Q: What kind of surface does this minibinder cover on its target, an IclR family transcriptional regulator from the Acinetobacter calcoaceticus/baumannii complex?

A: It lies across several strands and their neighboring helices and loops, a largely hydrophobic patch with some charged residues. Every structure and outcome here is a computed prediction, not a laboratory measurement.

Q: The target sequence is: MQAGAKGVRPGWGIRQLSDISSPNISHEIRPFLYSLYEKTKETVDLSTLDDGTVLFLDRFISDQDIRSVPDVGIQYPAYSMANGKSLLSKLSNDDISALYAECILERKTSSTICDFNILIGQIKDIREGGFSYDIEEHAIGSCAIGLPLITNSKMNLAISVVS

The 83-residue starting binder is: SRRFRRFLRFLRRVFRRLLGVDPPDPPSEDEKRQLRRRFDRVEDEIDDYDDDDEDDPRVRRRLRALKRAARALLRFLLELLLA

The predicted pose of the binder on its target:
Amino acid sequence: MQAGAKGVRPGWGIRQLSDISSPNISHEIRPFLYSLYEKTKETVDLSTLDDGTVLFLDRFISDQDIRSVPDVGIQYPAYSMANGKSLLSKLSNDDISALYAECILERKTSSTICDFNILIGQIKDIREGGFSYDIEEHAIGSCAIGLPLITNSKMNLAISVVS
Amino acid sequence: SRRFRRFLRFLRRVFRRLLGVDPPDPPSEDEKRQLRRRFDRVEDEIDDYDDDDEDDPRVRRRLRALKRAARALLRFLLELLLA
């Protein structure tokens, strides 16, 4: 997503960070993520988008959330997660629709946003300088707020705090 | 619920005060102090948000969790901007 081209104005930029590959950007963000985790004891994560799902690049998981860590192989569909919606906000509406066949959004909980037009409305709010949120949409008992990150890197990045 | 929507509108309003924050590289000590003050003010408004009207304890718990998450995210952003 390019500032000015899509009307996005909030500068959550991190211009001190290296403009190199994703392993280096994750390494540069990790101390800030750890500091946030240490001060809050909440789960915090850095993520990117991988074909409609959230790929975690780094995480610090709270003691409460450690007890509910799911089995290997769990997919994290971006439309149902705060960090995922921040990642989707960097795409055009056409690119978002291309990620989900026939705009079908699988229900994960009774709170999941399964209406594509409602999802796009939330994405529009995020593009306008808003935060993303997820109130039990991917898992009952889970609530998160996220932000897209703007760096020198071309990589699509988001940060979230899960409570 | 209508309580969540009201809280979310409040959060958007206070986060908008941070729109256009793009400090020079590097920021002066005065600019750092002004950024801290702007973020402290927003954090205080979030802390002061009154959720006592909510009778449903599950909804109240989720609203408090969102307040904590929002404050945490503001602190992260501020530390990253001042690094």
């Amino acid at each position: 997503m390019q500032a000015g081209a899509k009307g996005v104005r909030p500068g959550w930029g991190i211009r001190q960070l290296s403009d190199i590959s994703s392993p280096n950007i994750s390494h540069e963000i990790r101390p800030f993520l750890y500091s946030l985790y240490e001060k809050t004891k909440e789960t915090v994560d850095l993520s990117t988008l991988d074909d409609g799902t959230v790929l975690f690049l780094d995480r610090f998981i709270s003691d409460q959330d450690i007890r509910s860590v799911p089995d290997v192989g769990i997919q994290y569909p971006a439309y149902s997660m705060a960090n995922g919606k921040s990642l989707l906000s960097k795409l055009s509406n056409d690119d978002i629709s291309a990620l989900y066949a026939e705009c079908i959004l699988e229900r994960k909980t009774s709170s999941t946003i399964c209406d594509f037009n409602i999802l796009i409305g939330q994405i529009k709010d995020i593009r306008e300088g808003g935060f993303s949120y997820d109130i039990e949409e991917h898992a009952i008992g889970s609530c998160a707020i996220g932000l897209p990150l703007i760096t020198n890197s071309k990589m699509n990045l988001a940060i979230s705090v899960v409570s | 619920s209508r309580r969540f929507r009201r809280f979310l509108r409040f959060l958007r309003r206070v986060f908008r005060r941070l729109l256009g924050v793009d400090p020079p590289d590097p920021p002066s000590e005065d600019e750092k102090r002004q950024l801290r003050r702007r973020f402290d003010r927003v954090e205080d408004e979030i802390d002061d948000y009154d959720d006592d009207d909510e009778d449903d304890p599950r909804v109240r718990r989720r609203l408090r969790a969102l307040k904590r998450a929002a404050r945490a995210l503001l602190r992260f952003l501020l530390e990253l901007l001042l690094a």

How do they meet?

A: Binder helix 1 rests against target F131 and Y133. Binder helix 3 runs over target I145, L147 and V161 toward F32 and L36. This design is the first running best, and each variant is built on the running best and compared with it.

Q: Does L81M improve or worsen binding to the target?

A: Neither; it is predicted to be neutral and is not kept. In helix 3, binder L81 only grazes target G13 and Q16, and methionine instead grazes target V8, R9 and G11. The pose shifts: binder D25 gains a salt bridge to target R15, while binder L77 leaves target W12.

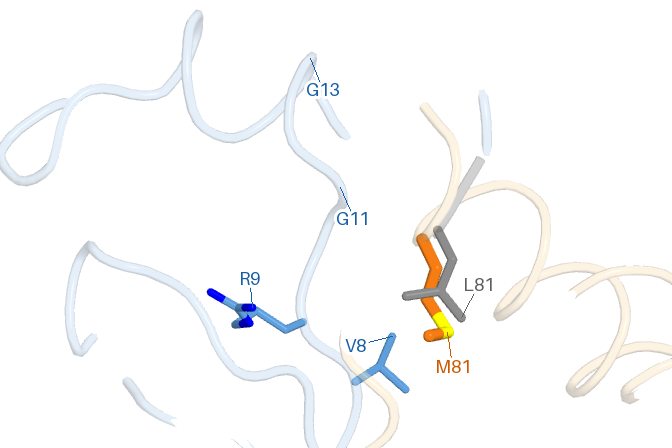
L81M, with the old side chain in gray, the new one in orange and target V8, R9, G11 and G13 in blue. Each close-up shows one of several predicted models, with close polar atoms joined by dashes; the text counts only contacts that most of the models share.

Q: Relative to the running best, is the L11E variant tighter or looser?

A: Far looser, by prediction. Binder L11, in helix 1, rests on target F131, and with glutamate there the binder cannot be placed reliably. A charge is probably costly against that aromatic ring.

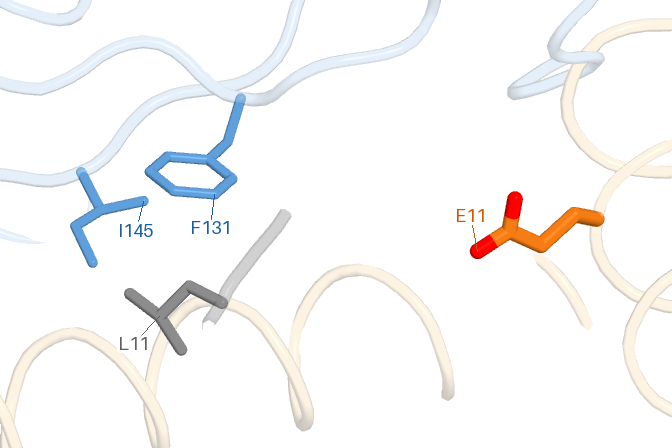
L11E laid onto the earlier pose, beside target F131 and I145.

Q: Do L11Q and R62W together push affinity up or down?

A: The predicted affinity goes far down. Binder L11 covers target F131, while binder R62 in helix 3 touches target C143 and hydrogen-bonds to the backbone of target G141. The variant has no dependable pose. Another polar residue at position 11 is a plausible cause, but R62W may contribute.

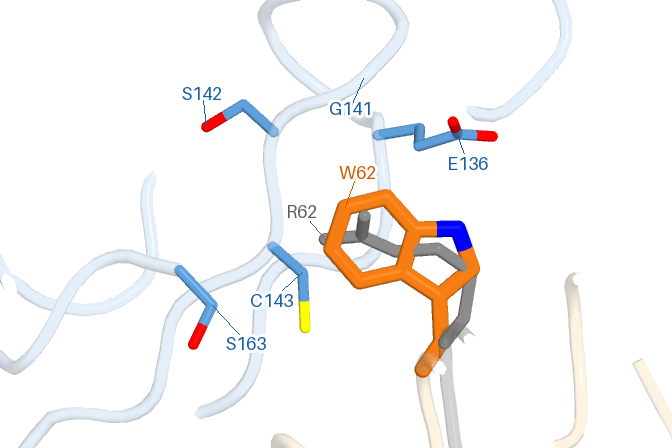
R62W near target E136, G141, S142, C143 and S163.

Q: Does F4L with A69R help or hurt binding?

A: It is predicted to hurt badly, leaving the binding position uncertain. Binder F4, in helix 1, only brushes target I135, whereas binder A69, in helix 3, sits against target V161. A long, charged arginine may not fit there, though the pair does not isolate that effect.

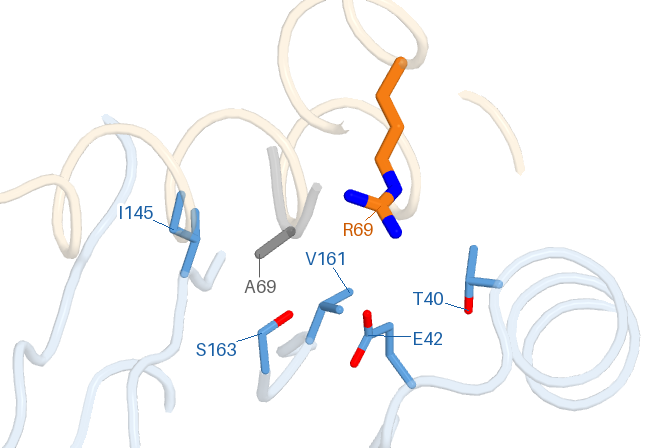
A69R overlaid on the earlier pose, with target T40, E42, I145, V161 and S163.

Q: Is F4N alone tighter or looser?

A: Neither; the modelled affinity is about the same, so F4 stays. Asparagine packs against target I135, which phenylalanine hardly reaches, and binder R12 gains a hydrogen bond to the backbone of target D125. The aromatic ring seems dispensable.

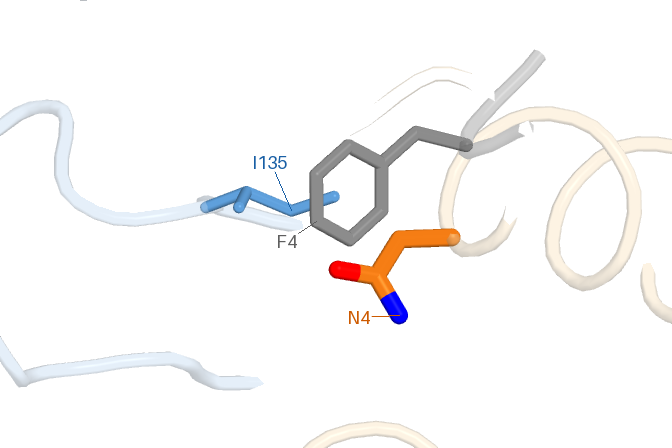
F4N next to target I135.

Q: Which way do L66M and E79V move affinity?

A: Neither way in the prediction, and they are not kept. Both lie in helix 3. Binder L66 touches target I145, and methionine adds target I135 and C143. Valine at 79 keeps the contact with target F32 but gives up the salt bridge to target K39, and binder L8 loses target F131. Gains and losses may cancel.

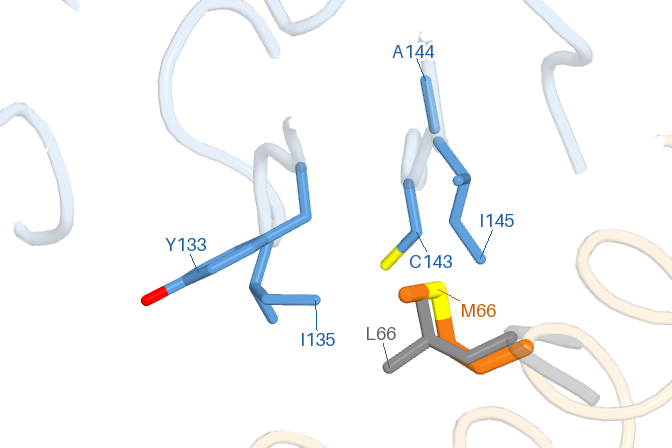
L66M among target Y133, I135, C143, A144 and I145.

Q: Do D25A and L66N improve or worsen binding?

A: They greatly worsen predicted binding, and no clear pose emerges. Binder D25, in a loop, has only slight contact with target R15, while binder L66 lies on target I145. The likelier problem is a polar amide against that hydrophobic side chain, although D25A cannot be cleared.

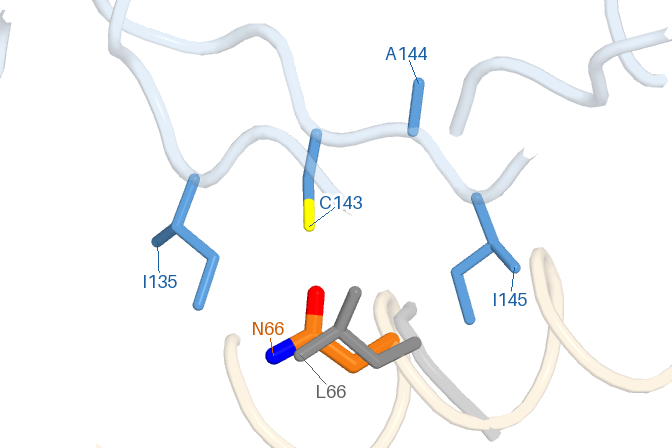
L66N laid onto the earlier pose, with target I135, C143, A144 and I145.

Q: Is the variant with A69I and A70N tighter or looser?

A: It is expected to be much looser. These helix 3 alanines face the target strands, A69 against target V161 and A70 just reaching target I145. With both enlarged, the binder has no convincing placement. Space is probably short here, though either substitution could be responsible.

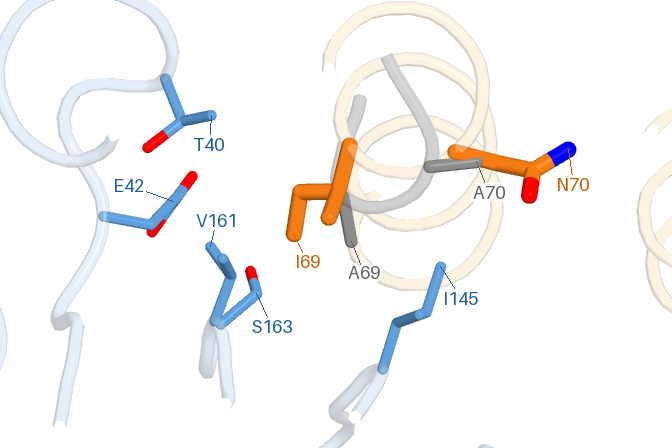
A69I and A70N with target T40, E42, I145, V161 and S163.

Q: Do L66V and L80I raise or lower affinity?

A: Neither, as computed, so the starting design remains the running best. Binder V66 still meets target I145, and binder I80 in helix 3 keeps leucine's contacts with target I14 and F32. Binder R62 adds packing on target G141. Similar hydrophobic side chains appear to do the same job.

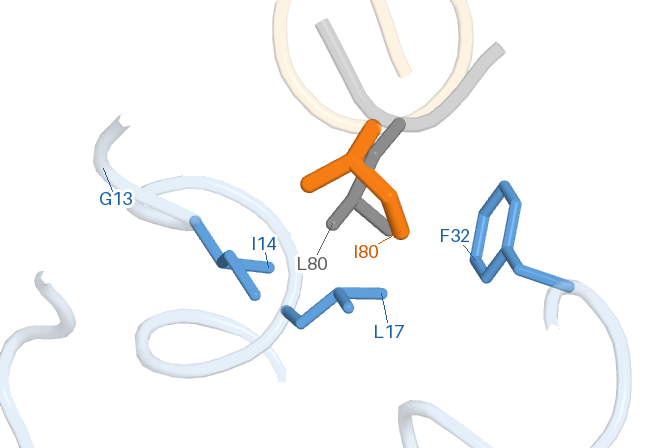
L80I beside target G13, I14, L17 and F32.

Q: Does F4L with A65R improve or worsen binding?

A: It improves predicted binding, and both substitutions enter the running best. Binder position 4 still only brushes target I135. In helix 3, binder A65 scarcely reaches target S163, but arginine packs against it and hydrogen-bonds to its backbone. Binder R12 also gains target G129, and binder R16 bonds to the backbone of target E128. Arginine's reach may explain the gain, but it is not tested alone. Since F4L is tolerated here, A69R looks more responsible for the earlier loss.

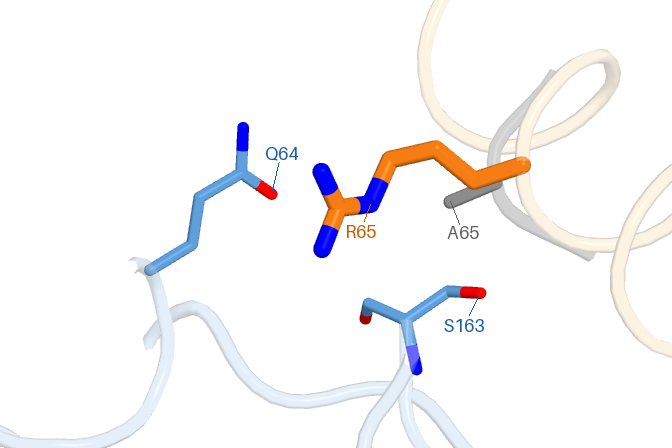
A65R with target Q64 and S163.

Q: Against that new running best, is L66F tighter or looser?

A: Tighter in the prediction, and it is carried forward. Where leucine meets target I145, phenylalanine also covers target I135 and C143. Binder L19 gains target G130, while binder R68 loses its salt bridge to target E42. Methionine at 66 reaches the same residues without a benefit, so the rigid ring may fit better, although E79V clouds that comparison.

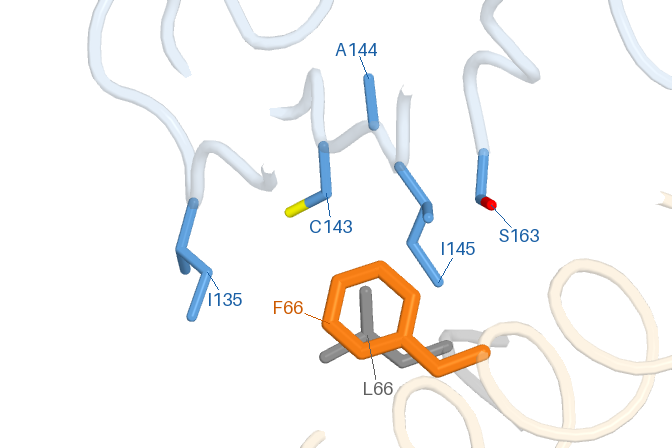
L66F among target I135, C143, A144, I145 and S163.

Q: Do A70G and R75E push affinity up or down?

A: Up, as modelled, and both join the running best. In helix 3, glycine gives up alanine's faint contact with target I145, and position 75 only skims target K39 before and after. Binder L19 gains target G11, while binder R12 and R65 lose packing on target D125 and S163, respectively. These contacts do not explain the gain. Glutamate may suit the nearby lysine's charge, or glycine may let the helix settle closer.

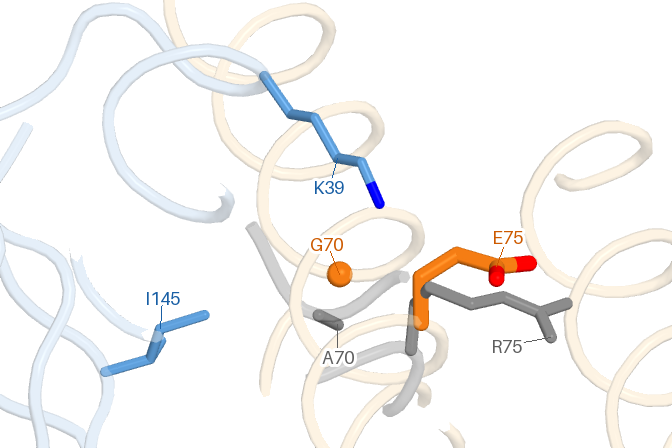
R75E and A70G with target K39 and I145.

Q: Does Y49I strengthen or weaken binding?

A: It is predicted to weaken it sharply, with no trustworthy pose. Binder Y49 lies in a loop and has no consistent target contact, so the interface offers no explanation. The tyrosine might support the binder's own fold.

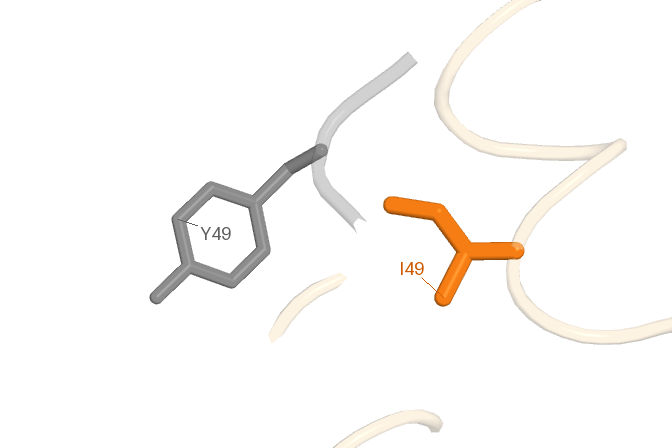
Y49I laid onto the earlier pose, with no target residue close enough to draw.

Q: Is the variant with R12E and F15Y tighter or looser?

A: Far looser, the prediction says. In helix 1, binder R12 forms a salt bridge with target D125, bonds to the backbone of target F131 and lies against target F131 and Y133. Binder F15 nestles among target W12, F131 and L147. The variant cannot be positioned with confidence. Glutamate could repel target D125, and tyrosine could bury an unpaired hydroxyl; either might suffice.

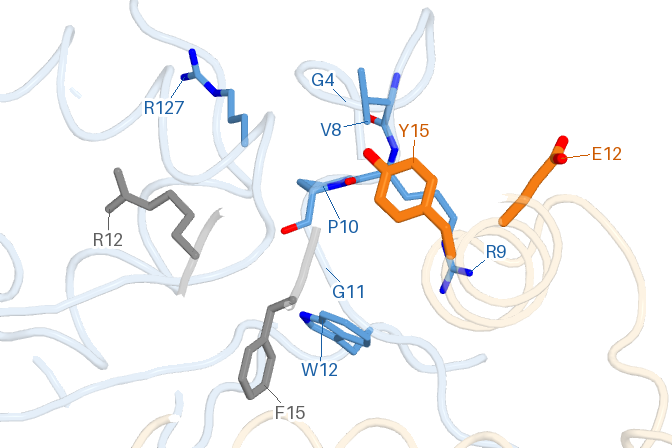
F15Y and R12E overlaid on the earlier pose, with target residues including V8, R9, G11, W12 and R127.

Q: Does L73Y send affinity up or down?

A: Expected affinity falls steeply. Binder L73, in helix 3, is surrounded by target L36, I145, L147 and V161, and tyrosine leaves the pose unresolved. That hydrophobic pocket probably cannot take a larger ring with a polar tip.

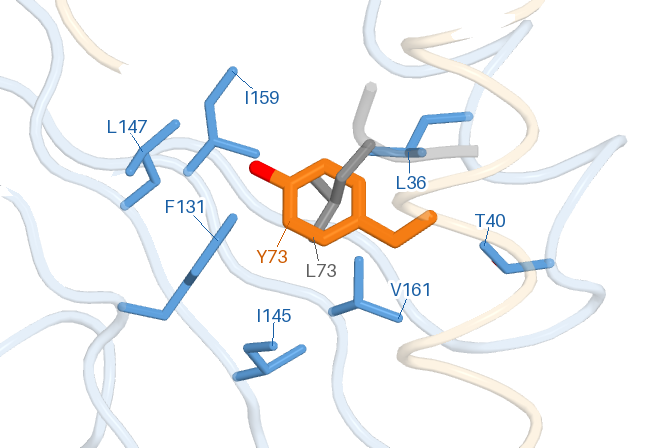
L73Y among target L36, T40, F131, I145, L147, I159 and V161.

Q: Do L8F and R16H improve or worsen binding?

A: They worsen predicted binding and are not kept. Both sit in helix 1. Phenylalanine retains leucine's contacts with target Y133 and I135 and adds target I145. Histidine trades arginine's packing on target E128 and G129 for a hydrogen bond to the E128 backbone. Binder L4 gains target C143 and binder L73 gains target I159, but binder R5 loses target Y133 and binder L19 loses target G11 and G130. The helix may sit less well overall, with neither substitution singled out.

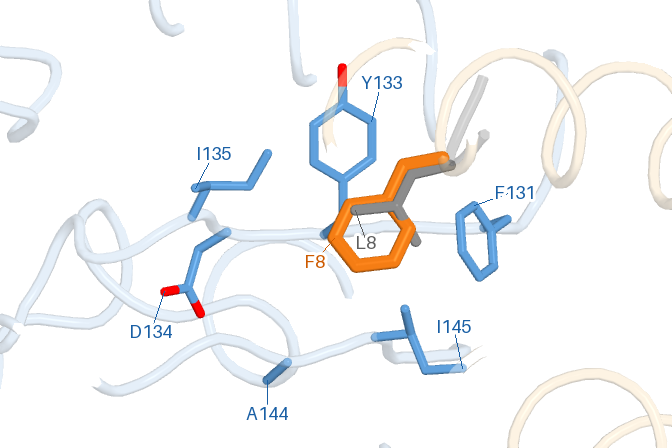
L8F beside target F131, Y133, I135 and I145.

Q: Which design is best overall?

A: The one carrying F4L, A65R, L66F, A70G and R75E, which is predicted to bind far better than the start, with a confidently modelled interface.

Its sequence is: SRRLRRFLRFLRRVFRRLLGVDPPDPPSEDEKRQLRRRFDRVEDEIDDYDDDDEDDPRVRRRLRRFKRAGRALLEFLLELLLA

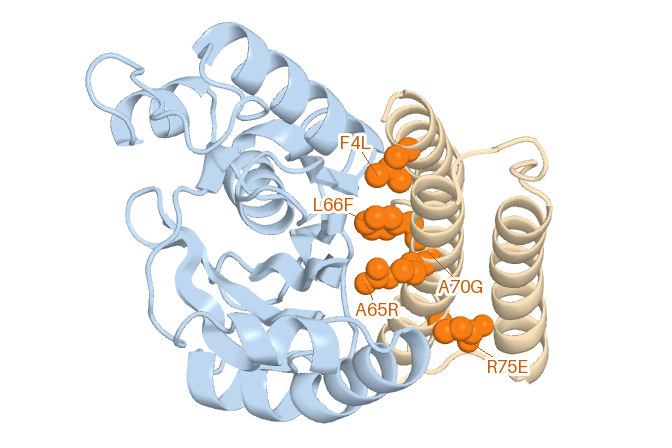
The final complex, with the target in pale blue, the binder in pale orange and side chains that differ from the start as orange spheres.

Q: What does this target want from a binder?

A: The predictions favor a hydrophobic face built from two helices. On helix 1, binder L8 covers target Y133 and I135, while binder L11 and F15 cover target F131. On helix 3, binder F66 lies over target C143 and I145, binder L73 fills the pocket by target L147 and V161, and binder F76 and L80 meet target F32.

Around that face, they favor complementary charges: binder R12 with target D125, binder R65 with target E42 and binder D25 with target R15. Binder E79 pairs with target K39, though that bridge appears expendable alongside L66M. Binder positions 69 and 70 seem best kept small, while 4 and 81 tolerate change.

They argue against polar residues at binder positions 11 and 66, tyrosine at 73, isoleucine in place of Y49, and the pairs R12E with F15Y and L8F with R16H. Among these warnings, only L11E, L73Y and Y49I rest on single substitutions; the others are inferred from paired ones.